User: The target is a GINS subunit domain-containing protein from Candidatus Marsarchaeota: MTEKIKRFLLQILDDEKRVFEILEGGFRAVTPEAIEMWVKERVSLLPPSLKKLYFENEELAPLTKRVLMRYQGLIEYYLANPENTLRRLCEANPENAKLVLKEPYKGYILNELKSAYEYIKRFLGSES

The starting binder is an antibody Fv: VH: EVTLKESGPALVKPTQTLTLTCTFSGFSLNTYREGVGWIRQPPGKALEWLANILSNDKKYYNPSLKNRLTISKDTSKNQVVLTMTNMDPVDTATYYCARRRKAFGDVWGQGTMVTVSS VL: DIQMTQSPSSLSASVGDRVTITCLASEDLYIDIAWYQQKPGKAPKLLIYALKDLFSGVPSRFSGSGSGTDYTLTISSLQPEDFATYYCQQDLDYPLTFGGGTKVEIK

Backbone model:
């Protein structure tokens, strides 16, 4: 189990492509509900889950913190180019661009990215 | 096995300064991600968080009491000290120290009752 | 500051009953909530952390749930030793705050 989790964390550190691959998997779905669930699981709840892992696994804690710092930086980069970010998330299923680039999904996705950024900032500020 | 024990005076007069010591074993504040916190409970009332100190010496205080509280550690002695100035009868409570390994109190001391009266 | 509103303040129940205790938070806690049990004259004991994870040695009849601002501690089948006061605590941000407590009395 520790090795499987370690491999997942290292994939996040490789480059921004890995973050998009993680998020993009949900955007292959053809329903609005599936897109919402992927955003919740991969954007909204990933930082709290990594914070939990940080405290639960002493061996992985330094790596987990590095992943949170990397993810914070990637989100900041993506929020600087919001429409391009949303288009890239739809590359696996371009039909989703019709849904994702419009309200309410555009606002939902961008707000969840902002919330994830602020969650990480709050946590790292208390641990630094 | 992790243990914590509070020590200090059982009786304090109004306006005096309270000094409480938490002596612990089974973990060290040199260790990554460790912390110790203080919580109090007036008789028959709810728990109230007072202060935390982390292994990196970062300190956090309840803002309603911030000007009265000082927390410090001596990692070589496995001790954390809380000082609370200008004690008042409303500060009568049981005072607990607790380890904060998972961002919350996972192991608590038995508590020490502090009475503030003339 | 994050406010925690716990309800009810007290309840009475029979052995074997399902007991539910609620905490309302002033903002989304994600998974950053813990639950404690306290018996008279004793220090609190951690029951549940990270929303739903049981602390070591805690019986499986205890469970935590919730999302957004609404959080719940459930005791699926109340036992005589569960006669205690229960507290929720958020650990999302400083200052750390507790709910007001729920006293569980066995009928």
């Amino acid at each position: 189990m520790t090795e499987k989790i370690k491999r997942f964390l290292l994939q996040i550190l490789d480059d921004e492509k890995r973050v998009f691959e993680i998020l993009e998997g949900g955007f292959r779905a053809v329903t609005p509900e599936a897109i919402e669930m992927w955003v919740k699981e991969r954007v909204s709840l990933l930082p709290p889950s990594l914070k939990k892992l940080y405290f639960e696994n002493e061996e992985l804690a330094p790596l987990t913190k590095r992943v949170l710092m990397r993810y914070q930086g990637l989100i900041e980069y993506y929020l600087a180019n919001p429409e391009n970010t949303l288009r890239r998330l739809c590359e696996a299923n371009p039909e989703n661009a019709k849904l994702v680039l419009k309200e309410p999904y555009k606002g939902y996705i961008l707000n969840e990215l902002k919330s994830a950024y602020e969650y990480i900032k709050r946590f790292l500020g208390s641990e630094s | 096995e992790v243990t914590l024990k509070e020590s200090g005076p059982a009786l304090v007069k109004p306006t005096q300064t309270l000094t409480l010591t938490c002596t612990f074993s089974g973990f060290s504040l040199n260790t990554y991600r460790e912390g110790v916190g203080w919580i109090r409970q007036p008789p028959g009332k709810a728990l109230e968080w007072l202060a935390n100190i982390l292994s990196n010496d970062k300190k956090y205080y309840n803002p309603s009491l911030k000007n009265r509280l000082t927390i410090s550690k001596d990692t070589s002695k496995n001790q954390v000290v809380l000082t609370m100035t200008n004690m008042d009868p409303v500060d009568t409570a049981t005072y607990y120290c607790a380890r904060r390994r998972k961002a919350f109190g996972d192991v608590w001391g038995q508590g020490t009752m502090v009475t503030v009266s003339s | 500051d994050i406010q925690m509103t716990q309800s009810p303040s007290s309840l009475s129940a029979s052995v074997g009953d399902r007991v539910t205790i609620t905490c309302l938070a002033s903002e989304d806690l994600y998974i950053d909530i813990a639950w404690y049990q306290q018996k008279p004259g004793k220090a609190p004991k951690l029951l549940i952390y990270a929303l739903k994870d049981l602390f070591s040695g805690v019986p499986s009849r205890f469970s935590g749930s919730g999302s957004g601002t609404d959080y719940t501690l459930t005791i699926s089948s109340l036992q005589p030793e569960d006669f205690a006061t229960y507290y929720c605590q958020q650990d999302l941000d400083y200052p750390l705050t507790f709910g007001g407590g729920t006293k569980v009395e066995i009928k």

Where do they meet?

Model: All structures and binding effects here are computed; none is measured in a laboratory. The site is largely helical. The heavy chain (HC) sits by target Tyr54, Phe55, Glu58 and Ser126. The light chain (LC) covers target Pro48 and Tyr119, and pairs acidic side chains with target Lys51, Lys52 and Arg122. Numbering runs sequentially along each chain.

User: What happens with HC Tyr32 to Phe?

Model: This CDR-H1 tyrosine hydrogen-bonds to target Tyr54 and rests against Tyr54, Ala61 and Pro62. Predicted binding is about unchanged, so the parent sequence, the best design so far, stays. Phe still touches target Tyr54 and Ala61, suggesting that the hydroxyl adds little.

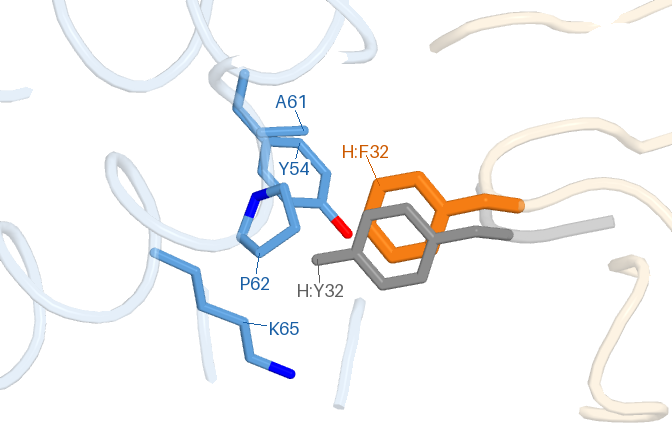
HC Tyr32 (gray) to Phe (orange), with target Tyr54, Ala61, Pro62 and Lys65 in blue. Here and below, any dashes link polar atoms that lie close in one sampled model; the text counts only contacts that most of the models share.

User: And that mutation together with HC Arg101 to Lys and LC Leu92 to Tyr?

Model: HC Arg101, in CDR-H3, forms a salt bridge with target Glu58, while LC Leu92, in CDR-L3, lies against target Tyr119. This step is predicted to impair binding greatly and is dropped. No reliable pose emerges, so contacts cannot show which mutation is responsible.

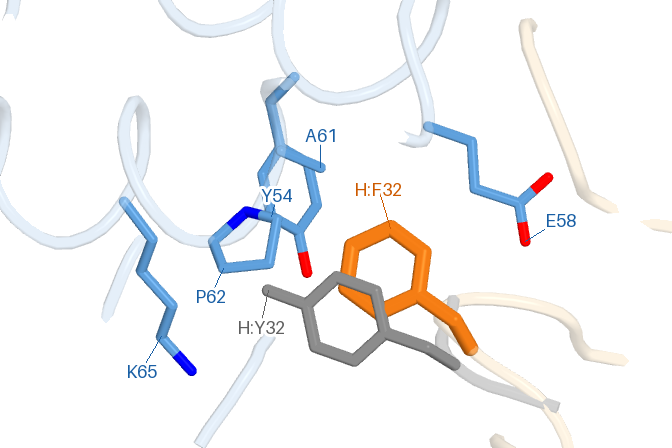
HC Tyr32 to Phe, near target Tyr54, Glu58 and Ala61.

User: What about LC Leu92 to Tyr alone?

Model: Replacing just the leucine beside target Tyr119 is also predicted to impair binding greatly, so Leu stays. The pose is uncertain, but this spot may prefer a compact, nonpolar side chain. This mutation could account for the previous result by itself.

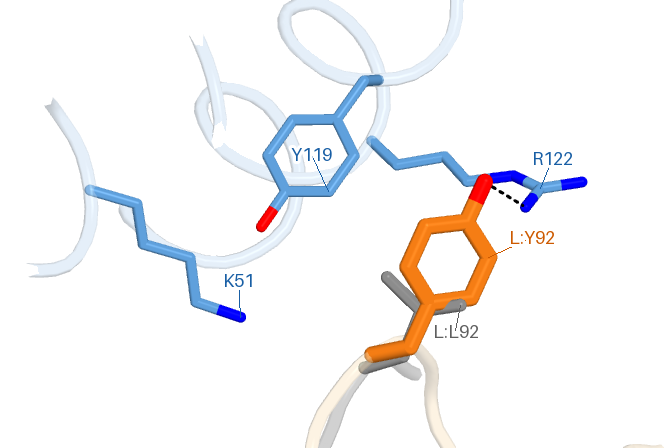
LC Leu92 to Tyr, with target Lys51, Tyr119 and Arg122.

User: How do HC Arg33 to Leu, LC Tyr30 to Ile and LC Asp32 to Glu fare?

Model: HC Arg33 touches target Tyr54, pairs with Glu58 and hydrogen-bonds to the Phe55 backbone. In CDR-L1, LC Tyr30 covers target Pro48 and Tyr119, and LC Asp32 pairs with target Lys51 and hydrogen-bonds to Tyr119. The trio is predicted to impair binding severely and is discarded. With several contacts disturbed and no dependable structure, the cause is unresolved.

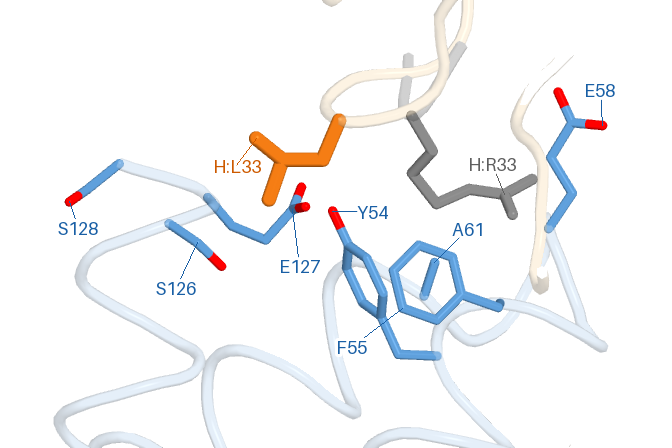
HC Arg33 to Leu, overlaid on the parent pose near target Tyr54, Phe55 and Glu58.

User: What does LC Asp32 to Ser do?

Model: It removes the carboxylate that engages both target Lys51 and Tyr119. That is predicted to impair binding sharply, and Asp is retained. The variant cannot be placed with confidence, but Ser is neutral and shorter, so it probably cannot serve both partners. Glu keeps the charge but appears only alongside other mutations, leaving the role of length open.

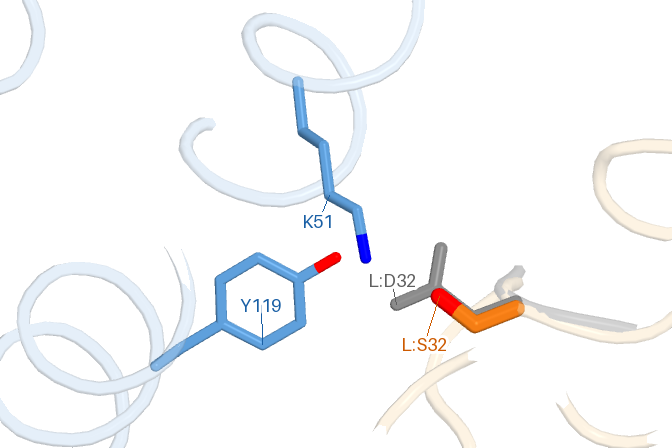
LC Asp32 to Ser, overlaid on the parent pose beside target Lys51 and Tyr119.

User: And HC Arg33 to Thr, LC Tyr30 to Gln and LC Leu92 to Trp?

Model: The arginine meets target Tyr54, Phe55 and Glu58, and both LC residues lean on target Tyr119. This step is predicted to impair binding greatly, leaving the parent sequence unchanged. There is no trustworthy pose. Trp may be too bulky at LC 92, as Tyr seems to be, though the other mutations could contribute.

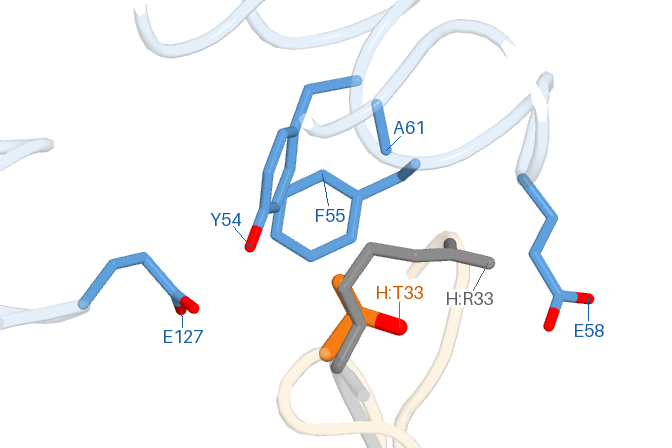
HC Arg33 to Thr, overlaid on the parent pose near target Tyr54, Phe55 and Glu58.

User: What about HC Tyr32 to Phe, HC Tyr60 to Phe and LC Tyr30 to Lys?

Model: HC Tyr32 hydrogen-bonds to target Tyr54, and HC Tyr60, in CDR-H2, to the target Ser126 backbone. LC Tyr30 lies across target Pro48 and Tyr119. The combination is predicted to improve binding and becomes the parent sequence.

Both phenylalanines give up their hydrogen bonds but stay in contact, and HC Arg33 now rests against target Phe55. LC Lys30 keeps the tyrosine's partners and adds a salt bridge to target Glu112. Lysine can pack with its hydrocarbon stem while its tip pairs with an acid, a plausible source of the gain, although no step isolates it.

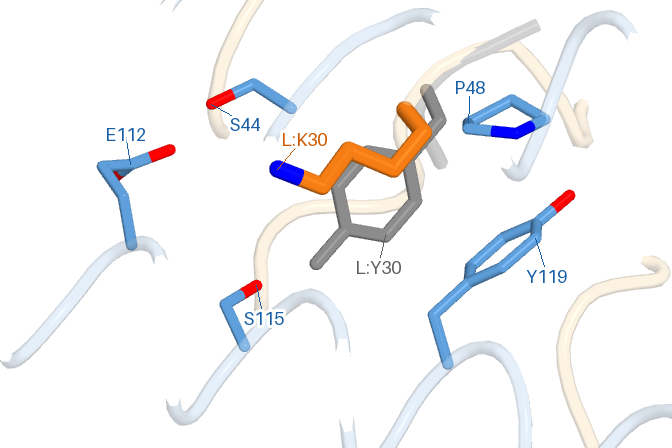
LC Tyr30 to Lys, with target Pro48, Glu112, Ser115 and Tyr119.

User: What comes of HC Leu54 to Arg, HC Arg101 to Asn and HC Lys102 to Arg?

Model: In this parent, HC Leu54 only grazes target Ser126, HC Arg101 has no stable partner, and HC Lys102 brushes target Phe55 and Glu56. These mutations are predicted to improve binding, and all three carry forward.

HC Arg54 forms a salt bridge with target Glu127, while HC Asn101 remains unengaged. HC Arg102 lies against target Phe55 and the like-charged Lys51, and LC Tyr94 loses contact with target Ser126. The longer arginines may turn marginal contacts into useful ones, but the credit cannot be divided.

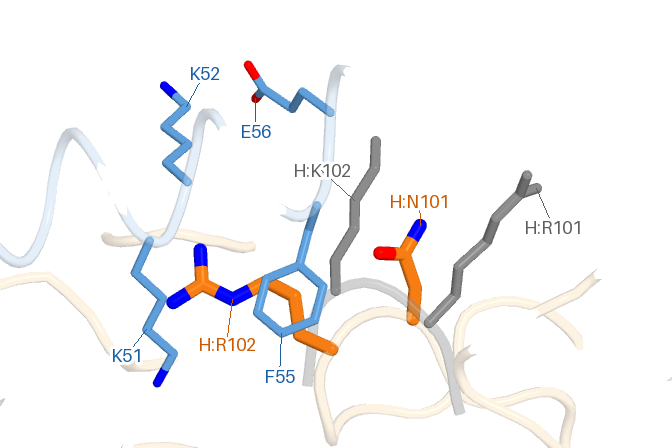
HC Lys102 to Arg and Arg101 to Asn, with target Lys51, Lys52, Phe55 and Glu56.

User: How about HC Asn56 to Leu, LC Tyr49 to Arg and LC Asp53 to Lys?

Model: HC Asn56 skims target Ser128, and the framework residue LC Tyr49 skims target Glu56. LC Asp53, in CDR-L2, pairs with target Lys52 while sitting near Glu56. The step is predicted to impair binding heavily and is set aside. Its geometry is uncertain, but reversing the charge opposite target Lys52 may replace attraction with repulsion.

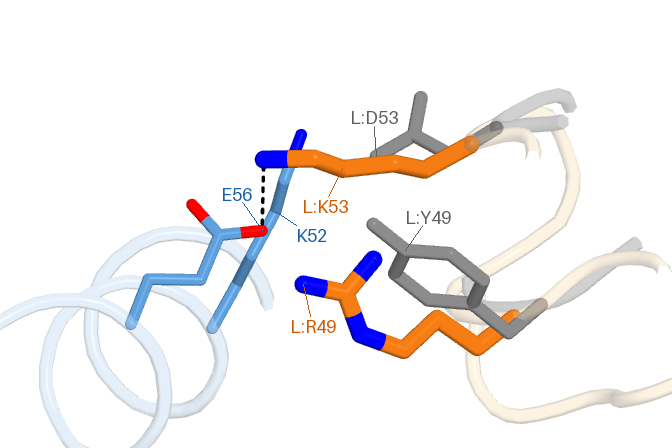
LC Asp53 to Lys and Tyr49 to Arg, with target Lys52 and Glu56.

User: And HC Asn56 to Gln, LC Glu27 to Leu and LC Leu92 to Glu?

Model: HC Asn56 hardly reaches target Ser128, LC Glu27 pairs with target Arg122, and LC Leu92 contacts target Tyr119 and Arg122. Together the mutations are predicted to impair binding greatly, so none is kept.

LC Glu92 still touches target Tyr119 and gains a salt bridge to Arg122. However, HC Gln56 and LC Leu27 find no lasting partner, and LC Lys30 loses its bridge to target Glu112. One new ion pair apparently does not repay the losses around it.

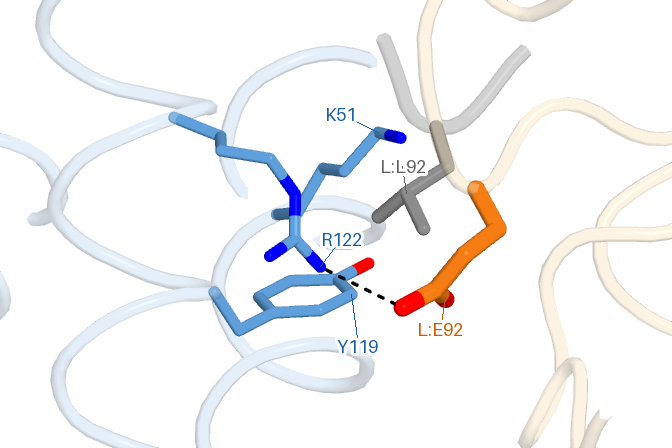
LC Leu92 to Glu, with target Lys51, Tyr119 and Arg122.

User: What if HC Arg33 goes to Glu, HC Arg102 to Lys and LC Lys30 to Tyr?

Model: Here HC Arg33 touches target Tyr54 and hydrogen-bonds to its backbone, and HC Arg102 contacts target Lys51 and Phe55. LC Lys30 engages target Pro48, Glu112, Ser115 and Tyr119. This set is predicted to impair binding severely, and the parent sequence stands. No clear pose is available. Undoing two adopted mutations or reversing the charge at HC 33 could each matter.

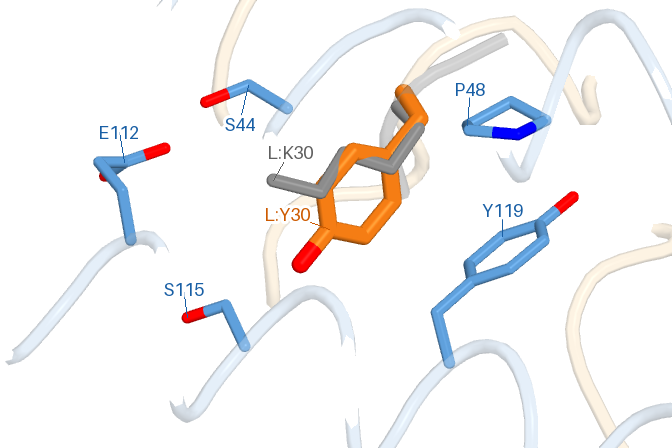
LC Lys30 to Tyr, with target Pro48, Glu112, Ser115 and Tyr119.

User: What about HC Arg54 to Lys, HC Lys58 to Ser and LC Asp93 to Lys?

Model: HC Arg54 pairs with target Glu127, HC Lys58 hydrogen-bonds to target Ser128 and the Gly125 backbone, and LC Asp93 pairs with target Arg122. Changing all three is predicted to impair binding greatly, so they stay as they are. The placement is unreliable, but lysine may repel target Arg122, and serine may be too short to keep the hydrogen bonds.

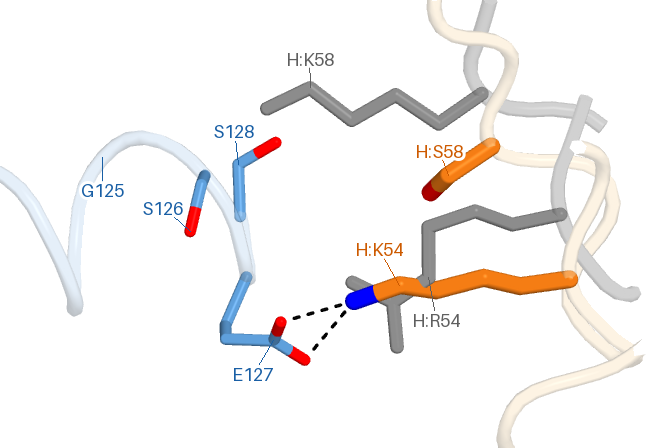
HC Arg54 to Lys and Lys58 to Ser, with target Gly125 through Ser128.

User: What does HC Gly35 to Glu do?

Model: This CDR-H1 glycine has no consistent contact with the target. The mutation is predicted to improve binding and joins the parent sequence.

Glu makes no consistent contact either, so direct interactions do not explain the gain. Elsewhere, HC Phe32 reaches target Phe55, HC Arg54 and Lys58 gain hydrogen bonds to target Ser126, and HC Arg102 no longer sits close to the charge of target Lys51. HC Phe60 and LC Ala50 lose their contacts with target Ser126 and Lys52, respectively. The glutamate may act by repositioning neighboring loops.

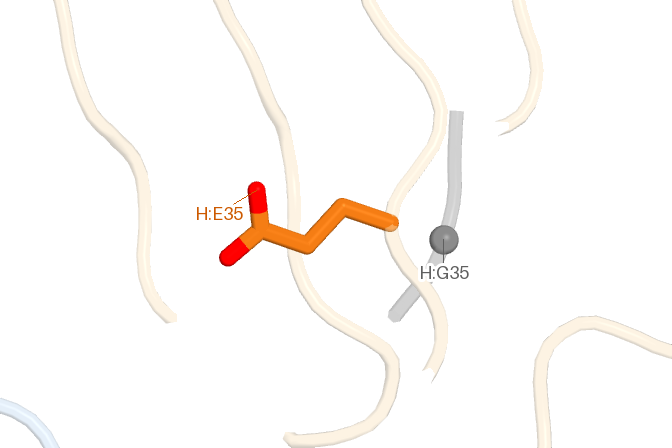
HC Gly35 to Glu, with the old binder overlaid on the new pose and no target residue near enough to draw.

User: And HC Arg102 to Tyr?

Model: The arginine now rests on target Phe55 and pairs with Glu127. Tyr is predicted to impair binding, so Arg remains.

The ring contacts target Lys51, Lys52 and Phe55 and hydrogen-bonds to Tyr119. HC Arg33 takes over the bridge to target Glu127 and settles against Tyr54 and Phe55, but loses its backbone hydrogen bond. HC Phe32 leaves target Phe55, and HC Arg54 loses a hydrogen bond to target Ser126. The lost charge and these rearrangements probably outweigh the added packing.

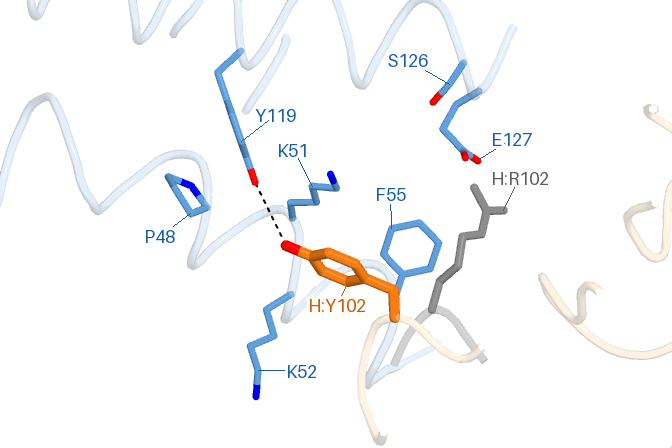
HC Arg102 to Tyr, with target Lys51, Lys52, Phe55, Tyr119 and Glu127.

User: Which design is best overall?

Model: It combines HC Tyr32 to Phe, Gly35 to Glu, Leu54 to Arg, Tyr60 to Phe, Arg101 to Asn and Lys102 to Arg with LC Tyr30 to Lys. These are predicted to improve binding greatly over the start, with a confidently modelled interface.

Its sequence is: VH: EVTLKESGPALVKPTQTLTLTCTFSGFSLNTFREEVGWIRQPPGKALEWLANIRSNDKKFYNPSLKNRLTISKDTSKNQVVLTMTNMDPVDTATYYCARRNRAFGDVWGQGTMVTVSS VL: DIQMTQSPSSLSASVGDRVTITCLASEDLKIDIAWYQQKPGKAPKLLIYALKDLFSGVPSRFSGSGSGTDYTLTISSLQPEDFATYYCQQDLDYPLTFGGGTKVEIK

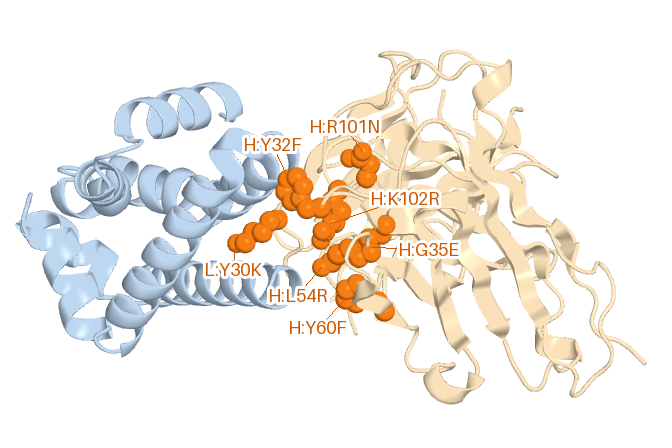
The final complex, with the target pale blue, the binder pale orange and the mutated side chains as orange spheres.

User: What does this target want from a binder?

Model: The predictions favor matched charges around two packing patches. Around target Tyr119, they favor Asp at LC 32 for target Lys51 and Leu at LC 92, both supported by single mutations. Combined steps also support Lys at LC 30 for target Glu112, and acids at LC 53 for target Lys52 and at LC 27 and 93 for target Arg122.

Around target Tyr54 and Phe55, the favored design has an aromatic ring at HC 32 and Arg at HC 33. Long basic side chains at HC 54, 58 and 102 serve the stretch at target Ser126 and Glu127, and Glu at HC 35 seems to help indirectly.

The predictions argue against large aromatics at LC 92, Ser at LC 32 and Tyr at HC 102. Less directly, they also warn against reversing charges in established salt bridges, or adding a contact at the expense of its neighbors.